The target is a DUF302 domain-containing protein from bacteria.

Target sequence: MSYYMSKVIQASFDKALRRVTFNLQKEGFSIVTQLDMQETFKTKLNMDFRRYLILGICNAPFTYKVLQKEAKIGLLLPCNVVVDEVSPERIEVSIVDPVAGVRAIDSPSLLGEASQIRDKLKVVLAAI

Starting binder sequence: SPEAIAQLLTRTLDEVLGKKPTSEIYSALEKAVEEYDKENGLSDEDDRVIIRFLNYFDKLQQQQ

Here is the predicted structure of the unmutated complex.
Amino acid sequence: MSYYMSKVIQASFDKALRRVTFNLQKEGFSIVTQLDMQETFKTKLNMDFRRYLILGICNAPFTYKVLQKEAKIGLLLPCNVVVDEVSPERIEVSIVDPVAGVRAIDSPSLLGEASQIRDKLKVVLAAI
Amino acid sequence: SPEAIAQLLTRTLDEVLGKKPTSEIYSALEKAVEEYDKENGLSDEDDRVIIRFLNYFDKLQQQQ
Repeated sequence: MSYYMSKVIQASFDKALRRVTFNLQKEGFSIVTQLDMQETFKTKLNMDFRRYLILGICNAPFTYKVLQKEAKIGLLLPCNVVVDEVSPERIEVSIVDPVAGVRAIDSPSLLGEASQIRDKLKVVLAAI
Repeated sequence: SPEAIAQLLTRTLDEVLGKKPTSEIYSALEKAVEEYDKENGLSDEDDRVIIRFLNYFDKLQQQQ
């Protein structure tokens, strides 16, 4: 139904980001890309925006396996995690549901792999 | 302080690296940070140092 999983935590932005980083790495995910939207909008548009990071995360064994099965799945990779300061000391961490991605591209042979990654991402959210 | 937390992470890593599987290394680092936070508190700069350390360690493991 939903394309994402999320949790709001009470922390400073940097503390939330530390906890996200720790728990991703404990579950075997590397952060491979980072987009800082506050900085981007200030730099490119000269507009103020709240702290909002888009993190691209990768589990190398999973990524290798799915790219061998569905070459175009790279259009949906890496999985994104969003760290969003929705208000002071209220940080929403949202993670894409990889099962939703597999269903959206009508590639049911990957549902097992996507479910395993979703379960790991649920552990990450529970631990923060 | 940022220097104190960096030294703590370095010492903790030195004690377990090559002796423990990766999951236990991350658990040891997390425990050390939590104990430090309980006793001293962590500033935003401290958290940024921890994040930088974690990303550095992750890159080293990818070279293995």

All structures here are computed models of binder and target together, so every binding outcome is a prediction rather than a measurement.

## Candidate 1: positions 47 and 54

With asparagine in place of Asp47 and alanine in place of Leu54, both in the binder's third helix, predicted affinity increases. Position 47 trades a salt bridge to target Arg18 for a hydrogen bond, while the smaller Ala54 loses target Thr21. Binder Glu34 gains salt bridges to target Arg18 and Arg19, and binder Glu30 a hydrogen bond to target Asn23, which may outweigh those losses. This becomes the current lead.

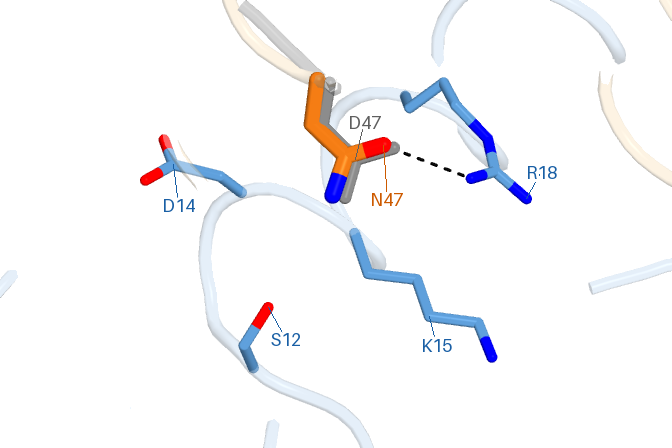
Asparagine (orange) in place of Asp47 (gray), with target Ser12, Asp14, Lys15 and Arg18 (blue). The close-ups each come from a single predicted structure, whose polar contacts are dashed; the description keeps to bonds found in a majority of the models.

## Candidate 2: positions 48 and 50

Proline in place of Arg48 and leucine in place of Ile50 rank far lower. In the current lead, Arg48 pairs with target Asp14 and Ile50 rests against target Arg18 and Phe22. The candidate cannot be placed reliably, plausibly because proline both removes the charge and disrupts helix 3.

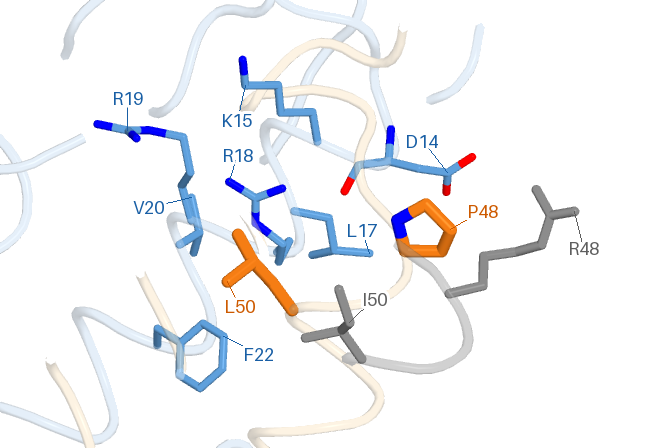
Pro48 and Leu50 overlaid on the lead's pose, near target Asp14, Arg18 and Phe22.

## Candidate 3: positions 26 and 37

Helix 2 receives isoleucine in place of Tyr26 and glutamate in place of Asp37, and the modelled interaction gets stronger. Both keep their target partners: Gln25 and Lys26 for position 26, Lys15 and Arg18 for position 37. The longer glutamate may reach those positive charges more comfortably, although the bonds recently gained by binder Glu30 and Glu34 disappear. Both substitutions carry forward.

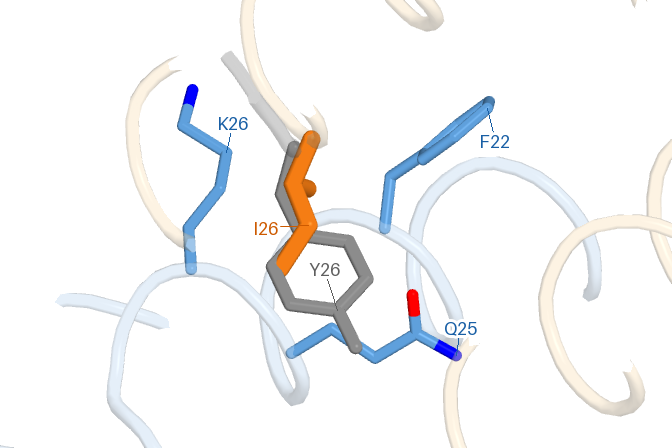
Isoleucine in place of Tyr26, beside target Phe22, Gln25 and Lys26.

## Candidate 4: positions 48 and 54

With proline in place of Arg48 and serine in place of Ala54, predicted affinity decreases sharply. No dependable pose emerges. Ala54 bonds to target Gln25 through its backbone, which serine could also do, so suspicion again falls on proline and the missing salt bridge to target Asp14.

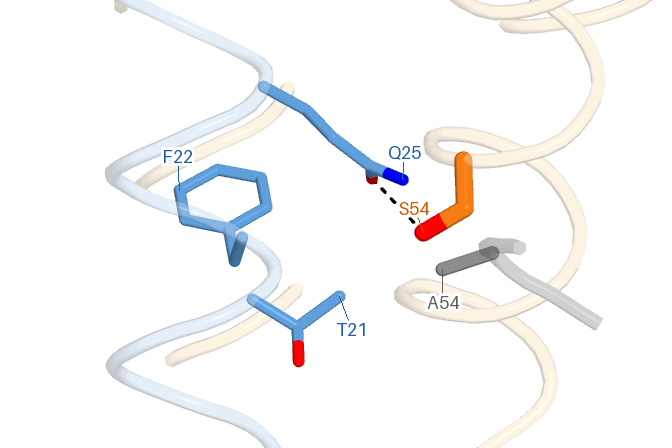
Serine in place of Ala54, near target Thr21, Phe22 and Gln25.

## Candidate 5: positions 26 and 54

Leucine in place of Ile26 and histidine in place of Ala54 make the modelled interaction much weaker. Histidine adds contacts with target Phe22 and Gln25, but helix 2 loses several: binder Leu26 no longer touches target Lys26, Glu30 loses its salt bridge, and Leu29 leaves target Phe22. Extra bulk at 54 may nudge that neighbouring helix away.

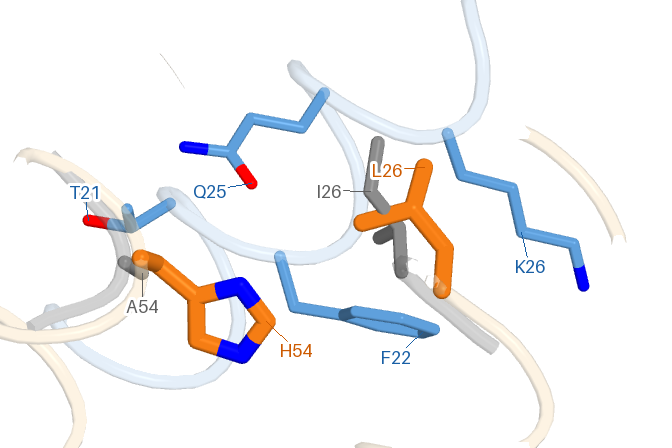
His54 and Leu26 substitutions, with target Thr21, Phe22, Gln25 and Lys26.

## Candidate 6: positions 26 and 47

Tyrosine in place of Ile26 and aspartate in place of Asn47 restore two starting residues, and the candidate ranks far lower. Tyrosine touches the same target residues, and aspartate regains the salt bridge to target Arg18. The contacts do not explain the drop, a reminder that an extra salt bridge guarantees little.

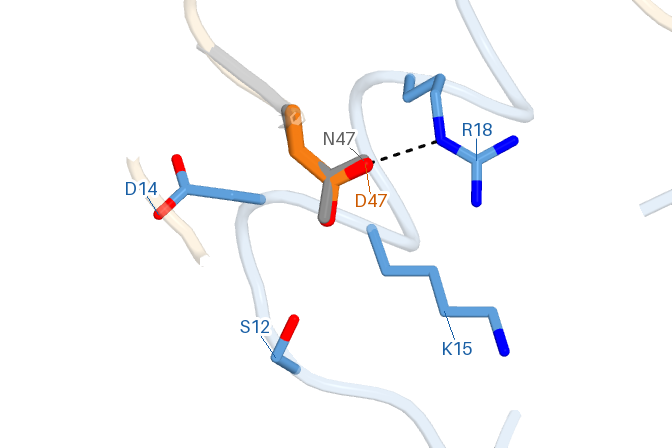
Aspartate in place of Asn47, near target Asp14, Lys15 and Arg18.

## Candidate 7: positions 29, 30, 47 and 58

This candidate has methionine in place of Leu29, tyrosine in place of Glu30, aspartate in place of Asn47 and glutamate in place of Asp58. Predicted affinity decreases steeply. Met29 loses target Phe22, and Tyr30 cannot form a salt bridge with target Lys26. Glu58 reaches target Ile31 but gives up the hydrogen bond to target Ser30. Any of the four could contribute.

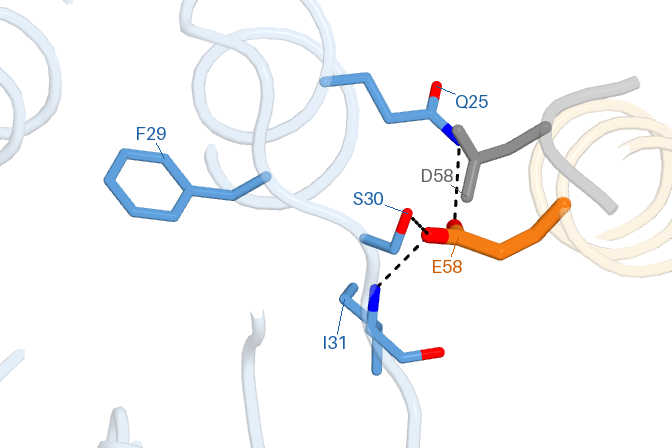
Glutamate in place of Asp58, with target Gln25, Phe29, Ser30 and Ile31.

## Candidate 8: positions 28, 50, 56 and 59

With valine in place of Ala28, valine in place of Ile50, and arginine in place of both Tyr56 and Lys59, the binder ranks higher. Of these, only Val50 steadily touches the target, meeting its Arg18 and Phe22 as isoleucine did. Binder Asn55 also regains a hydrogen bond to target Gln25. The smaller side chain may seat helix 3 better, though the other substitutions could act indirectly. All four enter the current lead.

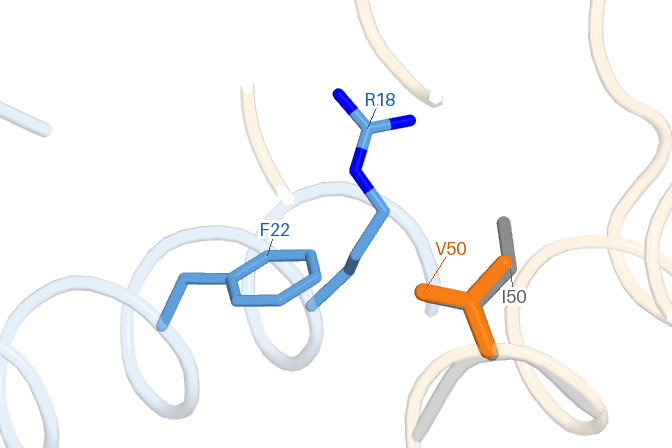
Valine in place of Ile50, against target Arg18 and Phe22.

## Candidate 9: positions 34 and 42

Tryptophan in place of Glu34, in helix 2, and lysine in place of Leu42, in a loop, rank far lower. Both original residues only graze target Arg18, yet the model finds no convincing pose. Added bulk or positive charge near that arginine may be poorly tolerated.

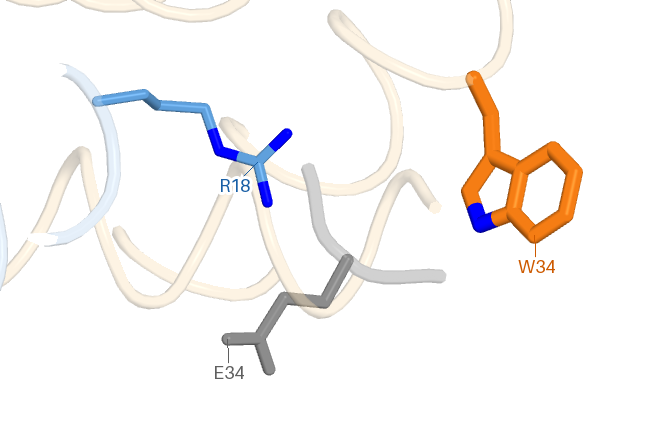
Trp34 overlaid on the lead's pose, beside target Arg18.

## Candidate 10: positions 37 and 58

Given leucine in place of Glu37 and proline in place of Asp58, the modelled interaction gets far weaker, and the binder's placement is uncertain. Leucine cannot replace the salt bridges to target Lys15 and Arg18. Proline lacks the group that bonds to target Ser30 and probably distorts helix 3.

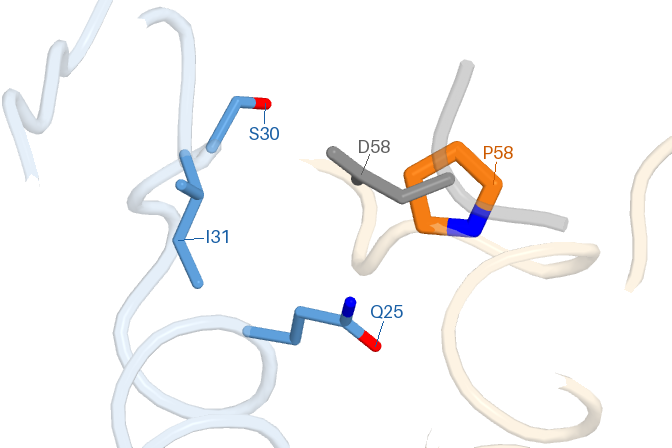
Pro58 overlaid on the lead's pose, with target Gln25, Ser30 and Ile31.

## Candidate 11: positions 26 and 29

Tryptophan in place of Ile26 and valine in place of Leu29 greatly decrease predicted affinity. Tryptophan touches target Phe22 instead of Lys26. Val29 still meets that phenylalanine, but binder Val33 no longer does, suggesting that the altered sizes upset the fit around its ring.

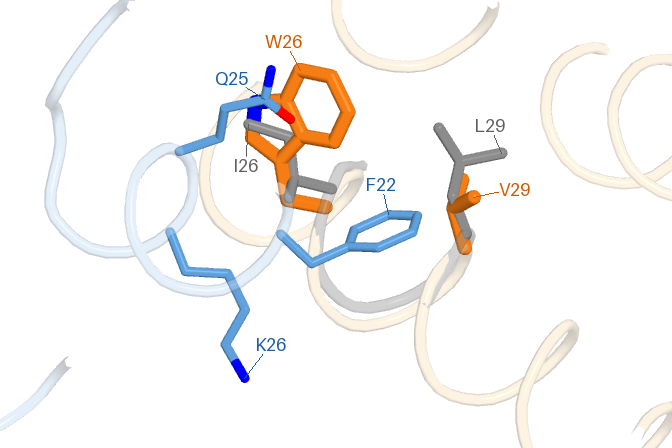
Trp26 and Val29 substitutions, with target Phe22, Gln25 and Lys26.

## Candidate 12: positions 44 and 48

With arginine in place of Asp44 and histidine in place of Arg48, the candidate ranks much lower. Asp44 sits near the like charge of target Asp14, but it also hydrogen-bonds to target Ser12. Arginine loses that bond and meets another like charge, target Arg51, while His48 lets go of target Asp14. This end of helix 3 appears to lose its anchors.

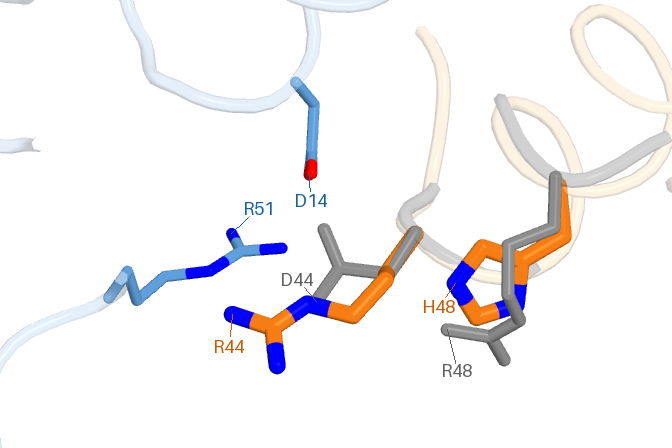
Arg44 and His48 near target Asp14 and Arg51, with the old binder overlaid on the new pose.

## Candidate 13: positions 47 and 50

Histidine in place of Asn47 and isoleucine in place of Val50 leave the modelled interaction much weaker. Histidine lies against target Arg18 without asparagine's hydrogen bond, while Ile50 keeps valine's partners. The missing bond, or crowding from two larger residues, may be responsible.

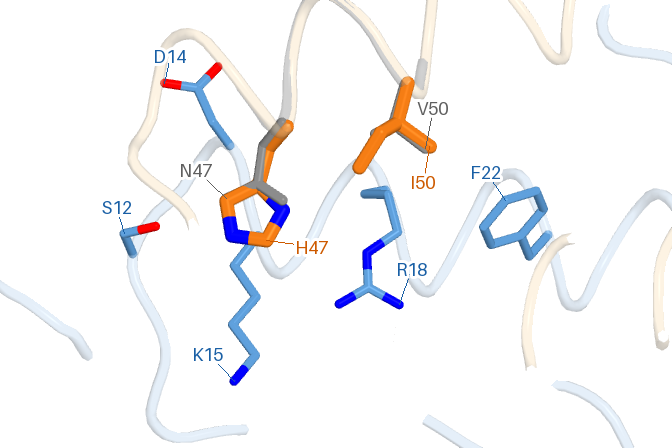
His47 and Ile50 substitutions, with target Asp14, Lys15, Arg18 and Phe22.

## Candidate 14: positions 44 and 50

When the binder carries arginine in place of Asp44 and methionine in place of Val50, predicted affinity decreases markedly. The binder shifts, with Arg44 reaching target Asp36 and Gln38, and Met50 adding target Leu17 and Thr21. These gains apparently fail to repay the lost salt bridges to target Lys15 and Lys26.

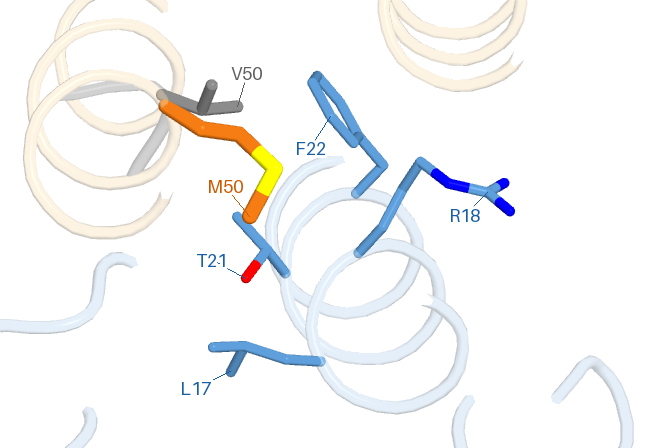
Met50 among target Leu17, Arg18, Thr21 and Phe22, with the old binder overlaid on the new pose.

## Candidate 15: positions 37 and 47

Alanine in place of Glu37 and glutamate in place of Asn47 rank far lower. No trustworthy complex results. Both original residues engage target Lys15 and Arg18, and moving the negative charge to 47, near target Asp14, seems a poor replacement for having it at 37.

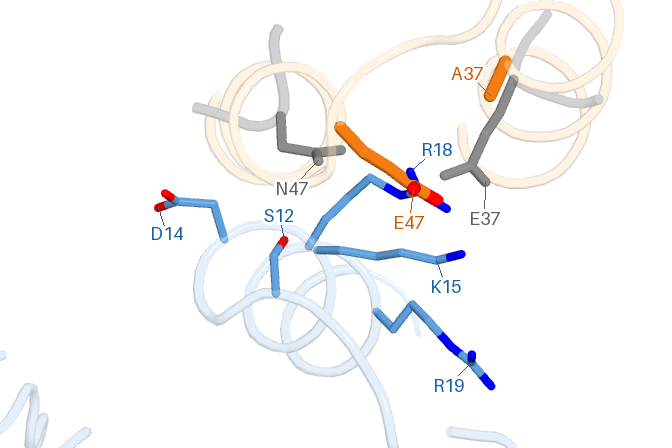
Glu47 and Ala37 overlaid on the lead's pose, near target Asp14, Lys15 and Arg18.

## Candidate 16: positions 26 and 58

With glutamate in place of both Ile26 and Asp58, the modelled interaction gets much weaker. Glu58 preserves the contacts with target Gln25 and Ser30, whereas Glu26 loses target Lys26 despite their opposite charges. Nonpolar contact with that lysine may matter more here than charge.

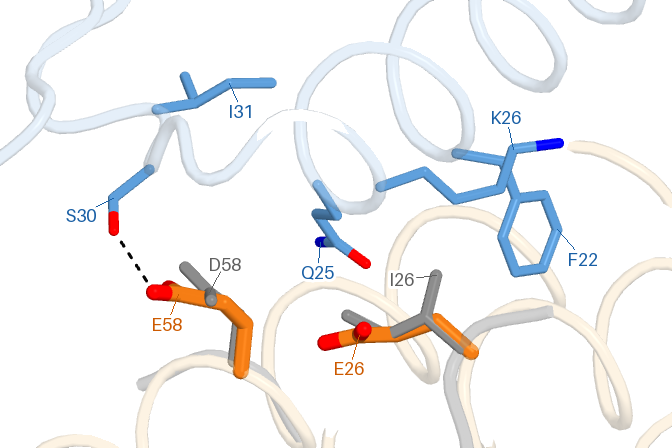
Glu26 and Glu58 substitutions, with target Gln25, Lys26 and Ser30.

## Candidate 17: positions 42 and 50

Threonine in place of Leu42 and glutamate in place of Val50 bring a large decrease in predicted affinity. The pose is unresolved. Leu42 has little target contact to lose, so the likelier cause is a charged group where valine meets the ring of target Phe22.

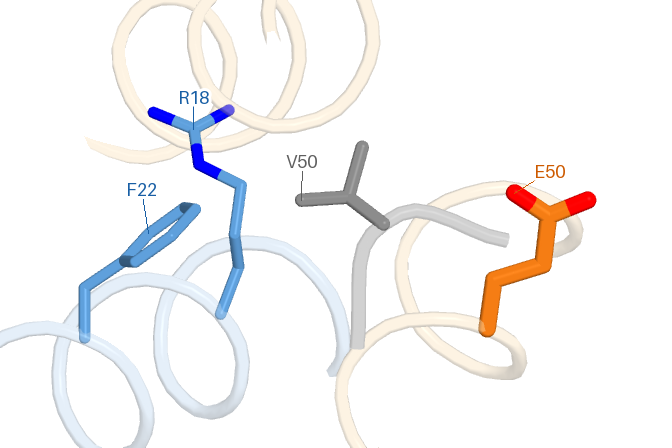
Glu50 overlaid on the lead's pose, beside target Arg18 and Phe22.

## Candidate 18: positions 26 and 47

With leucine in place of Ile26 and aspartate in place of Asn47, the candidate ranks lower. Leucine adds target Phe22, and aspartate bonds to target Arg18 and the Lys15 backbone. However, binder Val33 loses target Phe22 and binder Asp44 its bond to target Ser12, which may outweigh the gains.

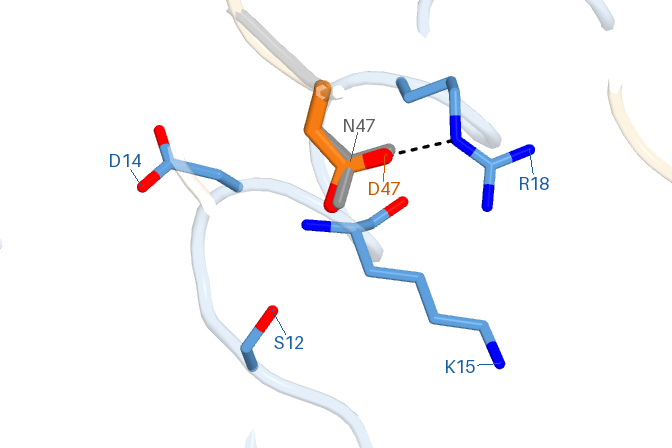
Aspartate in place of Asn47, with target Ser12, Asp14, Lys15 and Arg18.

## Candidate 19: positions 37, 50, 55 and 58

Here the binder has phenylalanine in place of Glu37, lysine in place of Val50, methionine in place of Asn55 and proline in place of Asp58. It ranks far lower, without a reliable pose. The substitutions remove polar partners of target Lys15, Arg18, Gln25 and Ser30, put positive charge near that arginine and place proline in a helix, all plausible causes.

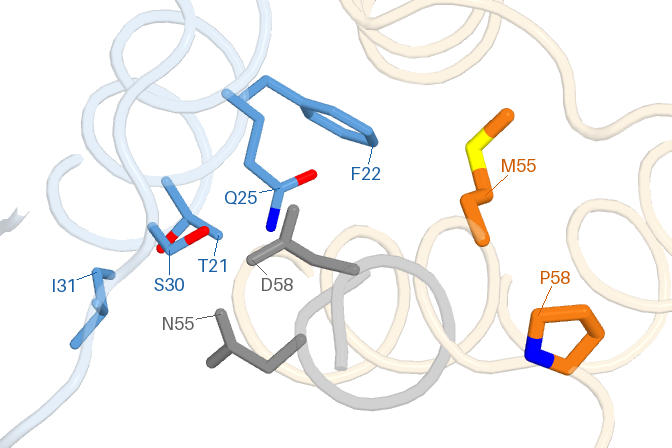
Pro58 and Met55 overlaid on the lead's pose, near target Gln25, Ser30 and Ile31.

## What the predictions favor

Candidate 8 is the best design overall and ranks far higher than the start. It combines Asn47 and Ala54 from candidate 1, Ile26 and Glu37 from candidate 3, and its own Val28, Val50, Arg56 and Arg59.

Final binder sequence: SPEAIAQLLTRTLDEVLGKKPTSEIISVLEKAVEEYEKENGLSDEDNRVVIRFANRFDRLQQQQ

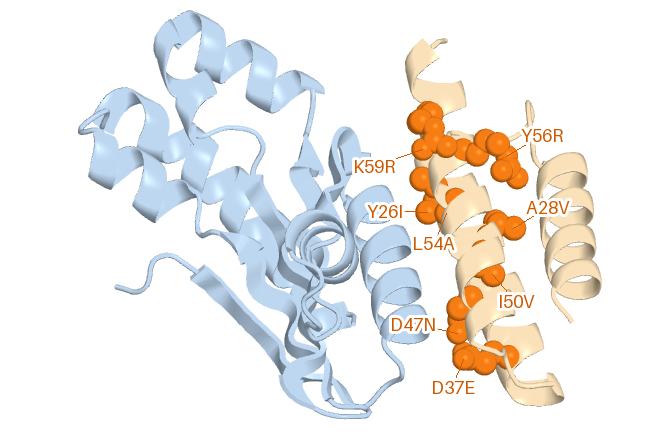
The final complex, with the target pale blue, the binder pale orange and the changed side chains as orange spheres.

Because substitutions always come in groups, the preferences at individual positions are inferences. The predictions favor modest nonpolar side chains along the target helix bearing Arg18, Phe22 and Lys26: binder Ile26, Leu29, Val33, Val50 and Ile51, with a small alanine at 54.

Around this patch they favor complementary charges, with binder Glu37 facing target Lys15 and Arg18, binder Glu30 facing target Lys26, and binder Arg48 facing target Asp14. Hydrogen bonds complete the interface: binder Asp44 to target Ser12, neutral Asn47 to target Arg18, Asn55 to target Gln25, and Asp58 and Gln62 to target Ser30.

The predictions disfavor proline in helix 3, losing the acid at 37, an acid at 47, arginine at 44, charge at 50 and bulky rings at 26 or 54. They also tend to disfavor new contacts gained at the expense of those already holding the binder's two helices against the target.